# Side-chain replacements in a nanobody against an antibiotic biosynthesis monooxygenase

The target is an antibiotic biosynthesis monooxygenase from Cyanobacteriota.

Target sequence: MTILTVIARIQAKPGMEKQMQQDLLDIVKPTRSEAGCITFDLLTDTNNPTIFMLYENWESQAALDAHFEQPYVKRVLAAYEVTLAEPIVANFLRKIEP

Starting nanobody sequence: QVQLQESGGGLVQPGGSLRLSCAASGSTSNIKTMGWYRQDPGKGRELVALISSDGSTKYAGSVKGRFTISRDNAKNTVYLEMSSLKPEDTAVYYCNAIQERSKFIQFNFWGQGTQVTVSS

Predicted structure:
């Protein structure tokens, strides 16, 4: 079983920080309940209030693909028209074990 | 997820030529940009060339006129034709792909690298 680890950096437009935080927070619990979701953590940068991070672990590519089809995720994607400063660049990562 | 596999690296004399290939496999729909970066030991990774799905290209100044990037969209494969190679072109060359998941979300992928060595 190959775990998919994803980190995404999300920058809100200045003045949209609270709206972005609420939009992202609203998907945390539903996402954690999705089949194949292992980790879905929302983080904020301690120095820059416009920056949020998602730290995610998924059991499979299929689980991640299904996540993007959820209606609550599509709603956040639509909100990005007014809340997001720049396109999100996400990376797949591999955990390095001791 | 997209896996990138480089090939075509090797040892070549100054003035020689090499052709690098990078094939994308896995979930390869909507790969917007493919390209090549290179890295010397102990240094940061630098851009060599990029090609978008519409065919537009960008080159580092140090390789313009000597390197040509091309792309086969049907095969999700990018090529780097390198000519007039110099010792300073010696590096590990990494393939890069940017996949557009949606209007606002892009996934960034890297290959494992292929060594190019230019020496007599």
């Amino acid at each position: 079983m190959t775990i998919l680890t994803v980190i995404a950096r999300i920058q809100a437009k200045p003045g949209m920080e609270k709206q972005m935080q609420q939009d992202l927070l609203d998907i945390v619990k539903p996402t954690r309940s999705e089949a194949g979701c292992i980790t879905f953590d929302l983080l904020t940068d301690t120095n820059n209030p416009t920056i949020f991070m998602l730290y995610e672990n998924w059991e499979s590519q299929a689980a991640l693909d299904a996540h993007f089809e959820q209606p609550y995720v599509k709603r956040v994607l639509a909100a990005y028209e007014v809340t997001l400063a720049e396109p999100i660049v996400a990376n797949f990562l591999r955990k390095i074990e001791p | 997820q997209v896996q990138l596999q480089e090939s075509g690296g090797g040892l070549v004399q100054p003035g020689g030529s090499l052709r690098l290939s990078c094939a994308a496999s896995g979930s390869t729909s909507n790969i917007k940009t493919m390209g090549w970066y290179r890295q010397d030991p102990g240094k940061g990774r630098e851009l060599v060339a990029l090609i978008s799905s519409d065919g537009s290209t960008k080159y580092a100044g140090s390789v313009k006129g000597r390197f040509t990037i091309s792309r086969d969209n049907a095969k999700n494969t990018v090529y780097l034709e390198m000519s007039s190679l110099k010792p300073e072109d010696t590096a590990v060359y990494y393939c890069n792909a940017i996949q557009e998941r949606s209007k606002f979300i892009q996934f960034n992928f890297w290959g494992q690298g292929t060594q190019v060595t230019v020496s007599s």

All structures and outcomes here are computational predictions, untested by experiment.

## R101W and K103H

The R101W and K103H pair, in the binder's CDR3 loop, is predicted to reduce affinity relative to the starting sequence, which remains the baseline. R101 forms a salt bridge with target D65, hydrogen-bonds to its backbone and rests against target F68. Tryptophan touches both residues but makes neither polar bond. H103 gives up the lysine's salt bridge to target E81, and binder F107 loses contact with F68. Lost charge pairing is a plausible cause, although the two effects cannot be separated.

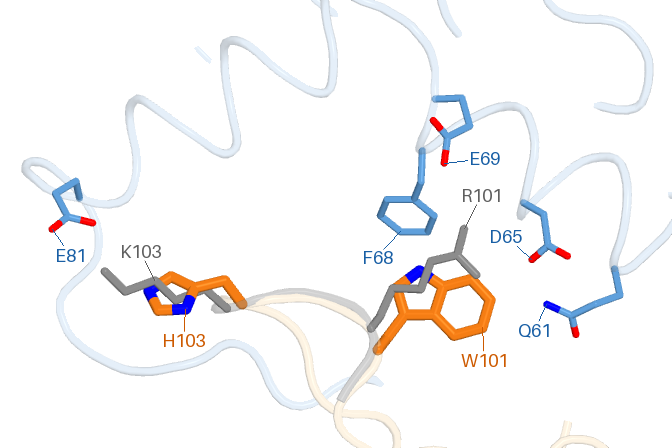
R101W and K103H near target D65, F68 and E81, with old side chains in gray, new ones in orange and target residues in blue. In every panel, a dashed line is a polar contact in that particular model; some don't hold up in repeat predictions, and the text doesn't count them.

## F109K

Predicted binding deteriorates after F109K, and the baseline stands. This CDR3 phenylalanine lies against F92 on a target strand, which lysine only grazes. Binder R101 also loses its polar bonds to target D65. A flexible, charged side chain appears to cover F92 poorly.

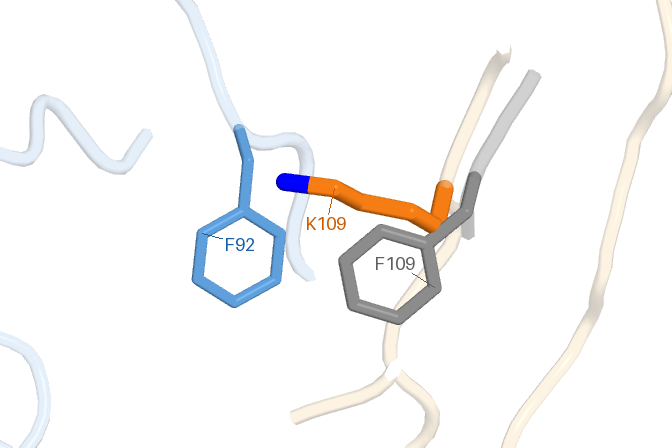
F109K beside target F92.

## R101H and F104M

The expected effect of R101H with F104M is weaker binding, so neither is kept. Histidine still touches target F68 but no longer bonds to D65. Methionine preserves the contacts of binder F104 with target Y80, E81 and L84, along with the backbone bond to I88. The missing D65 link is the more visible change, but either replacement could be responsible.

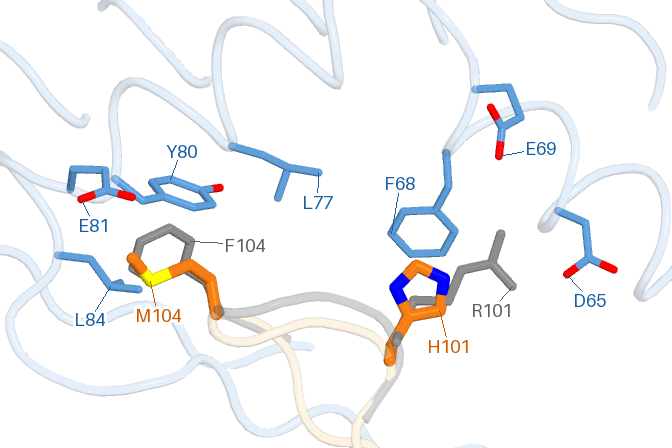
R101H and F104M with target D65, F68, Y80, E81 and L84.

## R101Y

The model suggests that R101Y leaves affinity about where it was, and the baseline keeps arginine. Tyrosine maintains packing against target F68 and hydrogen-bonds to D65 in place of the salt bridge. Elsewhere, binder Q1 and F104 gain contact with target L4 and L77, respectively, while binder F107 loses target F68. A neutral hydrogen bond seems able to stand in for the charge pair.

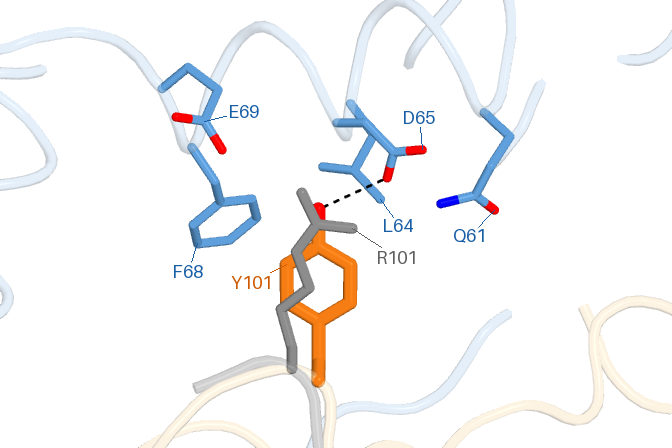
R101Y among target Q61, L64, D65, F68 and E69.

## R101T and F107L

Combining R101T with F107L is predicted to reduce affinity greatly, and the design is dropped. In the baseline, R101 engages target D65 and F68, while F107 sits against target F68, A90 and F92. Both new side chains are smaller and might leave these surfaces uncovered. The complex cannot be modelled reliably, however, so their contacts are unknown.

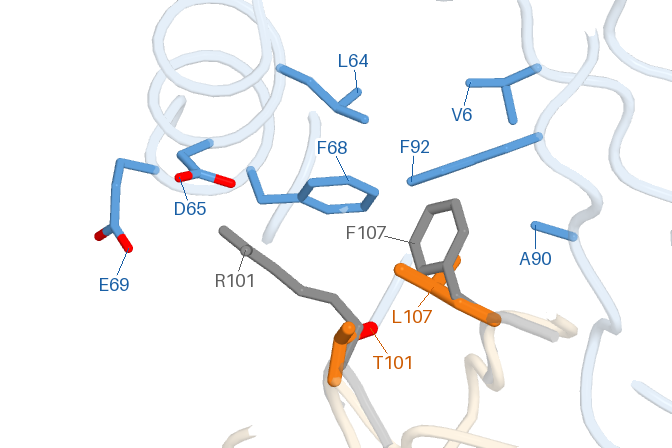
R101T and F107L with target V6, D65, F68, A90 and F92.

## N108E

Modelled binding improves after N108E, and this design becomes the baseline. Binder position 108 runs alongside a target strand, touching V89, pairing backbone to backbone with A90 and hydrogen-bonding to N91. Glutamate keeps these contacts and adds a backbone-mediated hydrogen bond with N91. Its longer side chain, a good hydrogen-bond acceptor, may suit the N91 amide. Contacts also shift elsewhere: binder Q1 meets target L4, and binder R101 loses its bond to the D65 backbone.

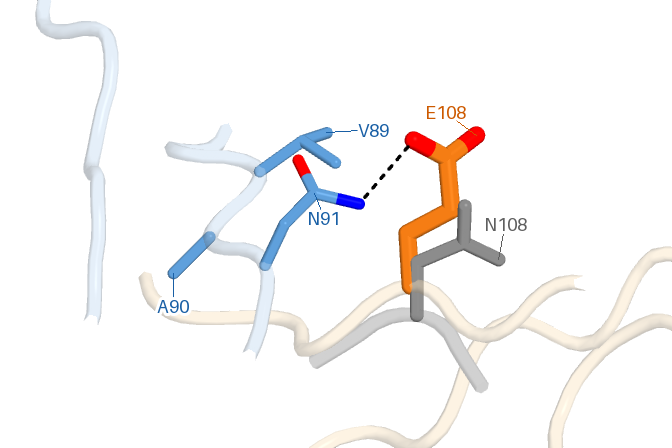
N108E alongside target V89, A90 and N91.

## T33S and S102N

The likely effect of T33S with S102N is stronger predicted binding, and both enter the baseline. Binder position 33, in CDR1, has no persistent target contact as either residue. S102 in CDR3 also has none, and asparagine only brushes target F68 and L77. These contacts do not explain the gain or show which replacement produces it.

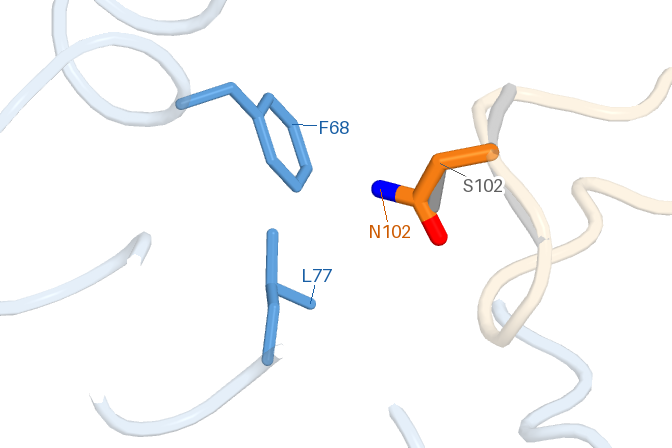
S102N near target F68 and L77.

## I105V

In the model, I105V leaves affinity essentially unchanged, and isoleucine stays in the baseline. Binder I105 occupies a hydrophobic patch formed by target F68, L77 and I88. Valine, also β-branched but one carbon smaller, keeps F68 and I88 and loses L77, suggesting that this last contact is dispensable.

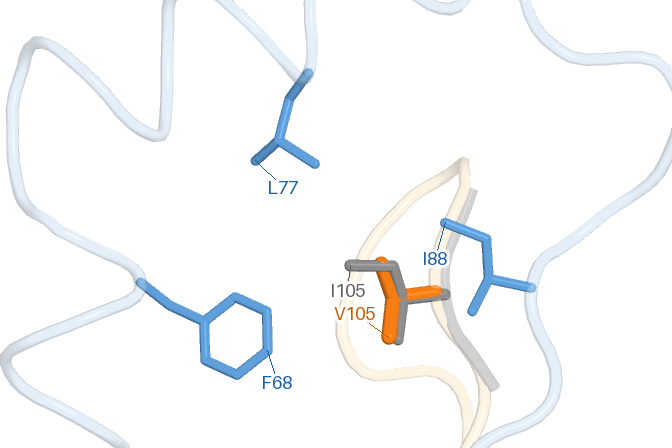
I105V with target F68, L77 and I88.

## R101K

R101K is predicted to be affinity-neutral and is not carried forward. Lysine reproduces the arginine's salt bridge to target D65 and its packing against F68, although binder F107 loses contact with target V6. As with tyrosine, a polar link to D65 combined with F68 contact appears sufficient.

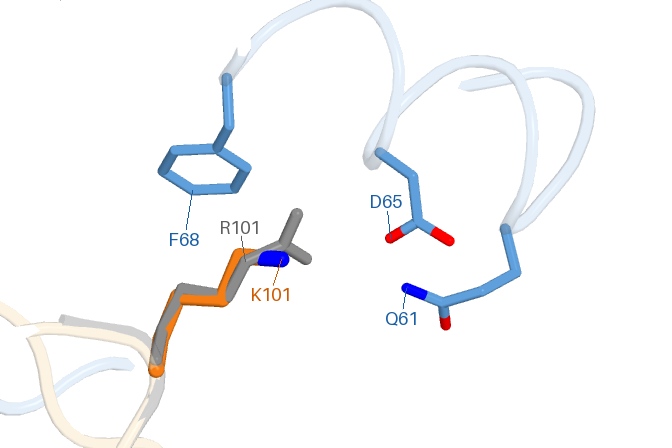
R101K near target Q61, D65 and F68.

## I105K

Computed binding deteriorates sharply after I105K, leaving the baseline unchanged. Lysine still touches target F68 and I88 and forms a salt bridge with target E56, but loses L77. Binder E108 also loses a hydrogen bond to target N91. The new ion pair probably cannot repay the cost of stripping water from a charged group in this hydrophobic patch.

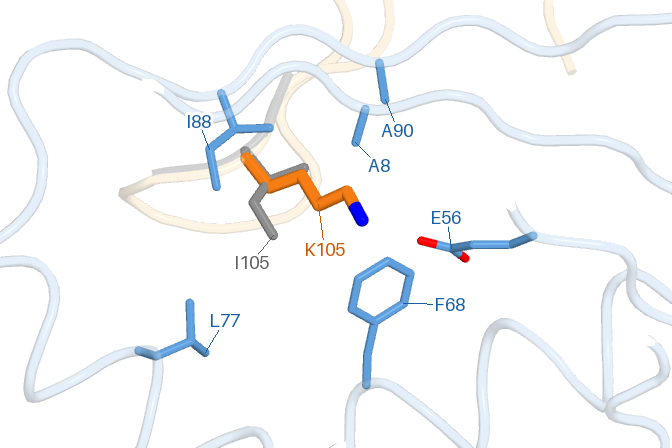
I105K among target A8, E56, F68, L77, I88 and A90.

## R101I and F109M

Binding is expected to weaken with R101I and F109M, and neither is retained. Isoleucine touches target F68 but has no polar side-chain group for D65. Methionine maintains contact with target F92, though without an aromatic ring, and binder E108 loses a hydrogen bond to target N91. Any of these changes may contribute.

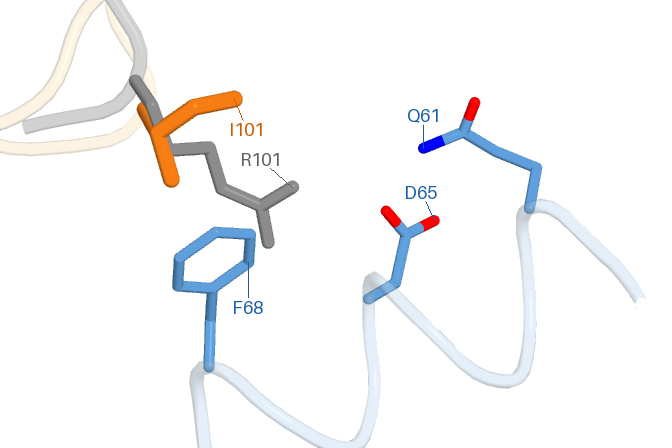
R101I near target Q61, D65 and F68.

## R101Y and Q106S

The model suggests that R101Y with Q106S leaves affinity higher than before, and the baseline takes both. Tyrosine again exchanges the salt bridge with target D65 for a hydrogen bond while staying against F68. Serine keeps the backbone pairing with target I88 and A90 but sheds the glutamine's contact with P87. Binder I105 and F107 lose contact with target L77 and F68, respectively.

Because R101Y alone is neutral in the starting sequence, the benefit may come from Q106S or from the combination, though the background now differs. The contacts offer no clear explanation.

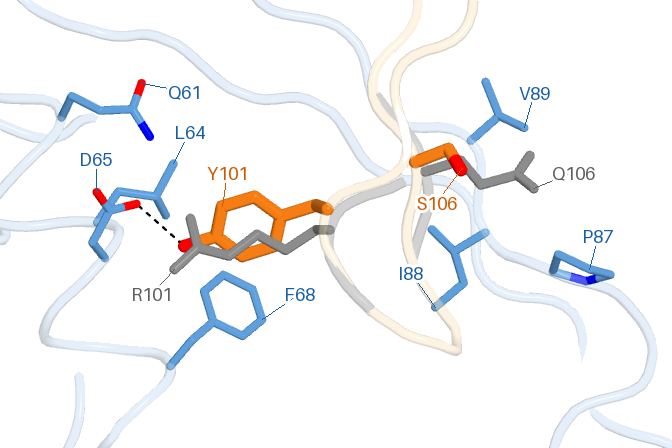
R101Y and Q106S with target D65, F68, P87, I88 and V89.

## K103R

K103R is an affinity-neutral replacement in the prediction, so the baseline keeps lysine. Both side chains form a salt bridge with E81 on a target helix. A long, positively charged residue of either kind seems to serve.

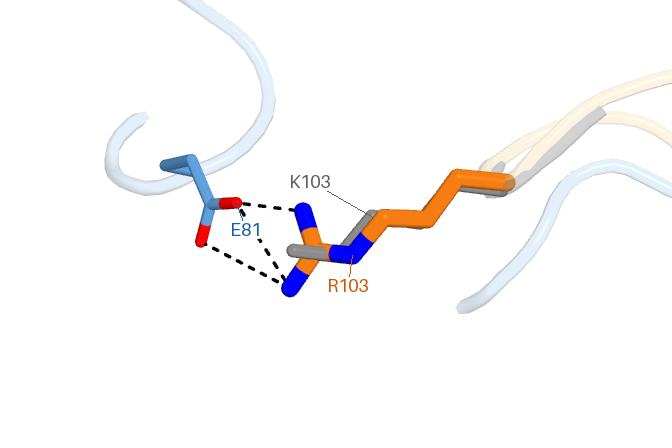
K103R beside target E81.

## F107L

Predicted binding deteriorates greatly after F107L, which is discarded. Binder F107 spans target V6, A90 and F92, whereas leucine reaches only F92. Hydrophobicity alone appears insufficient, and the broad ring is probably needed to bridge these strands. This replacement could also account for much of the loss seen when it is paired with R101T.

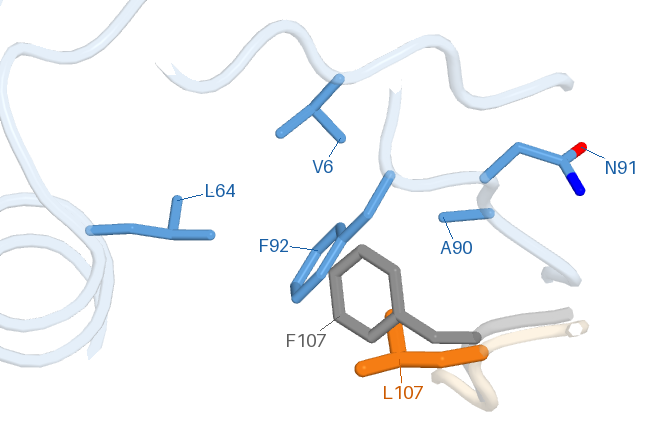
F107L among target V6, L64, A90, N91 and F92.

## I105M and E108V

The expected effect of I105M with E108V is much weaker binding, and the baseline stands. Methionine touches target F68 and I88, as isoleucine does. Valine keeps the contact with target V89 and the backbone pairing with A90, but rests against N91 without hydrogen-bonding to it. That missing bond, a poorer fit of the flexible methionine, or both may underlie the drop.

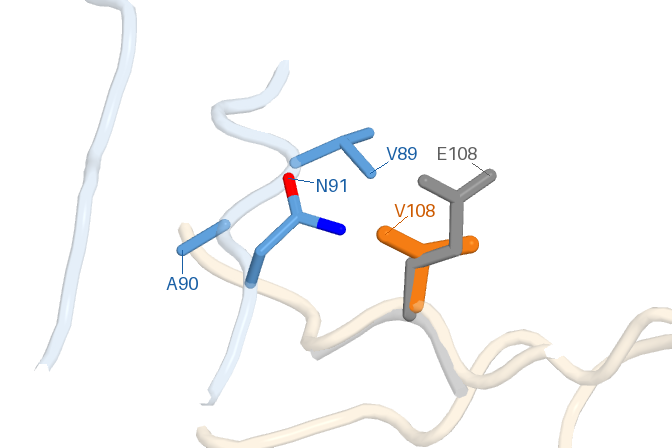
E108V alongside target V89, A90 and N91.

## F104M

The model suggests that F104M lowers affinity, and phenylalanine is retained. Its ring contacts target L77, Y80, E81 and L84. Methionine keeps only Y80 and the backbone bond to target I88, and neighbouring binder K103 loses its salt bridge to E81. Methionine preserves more contacts in the earlier design with R101H, yet that design also fares worse, so the rigid ring may fit this surface better.

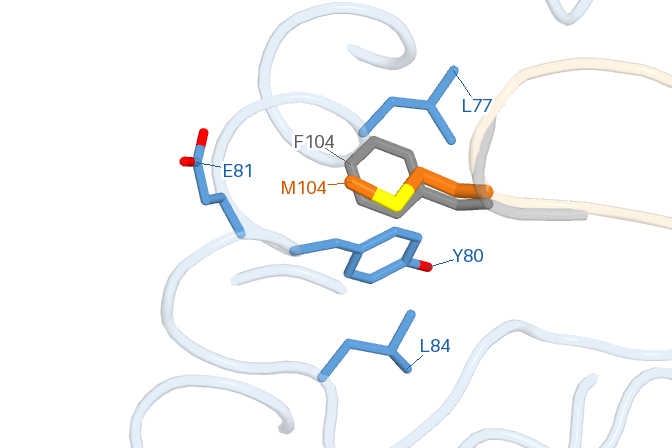
F104M with target L77, Y80, E81 and L84.

## The final design and what the predictions favor

The best design overall carries T33S, R101Y, S102N, Q106S and N108E. It is predicted to bind far better than the starting nanobody, and its interface is modelled with confidence.

Final sequence: QVQLQESGGGLVQPGGSLRLSCAASGSTSNIKSMGWYRQDPGKGRELVALISSDGSTKYAGSVKGRFTISRDNAKNTVYLEMSSLKPEDTAVYYCNAIQEYNKFISFEFWGQGTQVTVSS

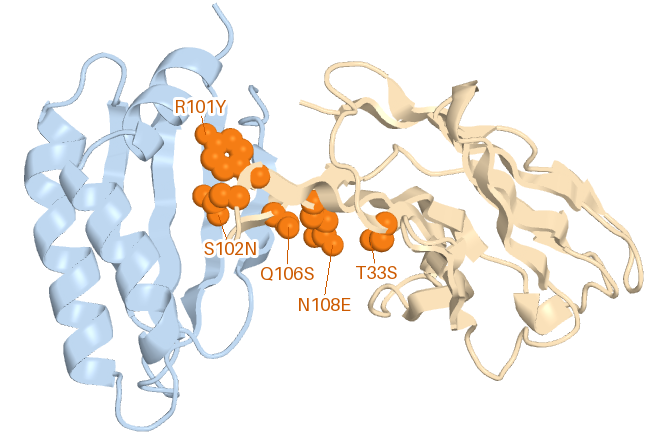
The final complex, with the target in pale blue, the binder in pale orange and side chains that differ from the start as orange spheres.

The predictions favor a CDR3 whose backbone, at positions 104, 106 and 108, pairs with the target strand at I88 and A90, with hydrophobic side chains covering the adjacent surface. Phenylalanine is preferred at binder 107, across target V6, A90 and F92, and at binder 104, against target L77, Y80, E81 and L84. It is also favored at binder 109, beside target F92. Binder 105 accepts isoleucine or valine against target F68 and I88.

Around this core, the predictions favor polar partners. Arginine, lysine or tyrosine at binder 101 bonds to target D65 while touching F68, lysine or arginine at 103 pairs with target E81, and glutamate at 108 bonds to target N91. Binder S33, N102 and S106 belong to improved designs, but their individual contributions are unresolved.

The computed results argue against lysine at binder 105 or 109 and against exchanging the rings at 104 and 107 for smaller, non-aromatic side chains. With less certainty, since the evidence comes from paired replacements, they also argue against side chains that give up the polar links to target D65, E81 or N91.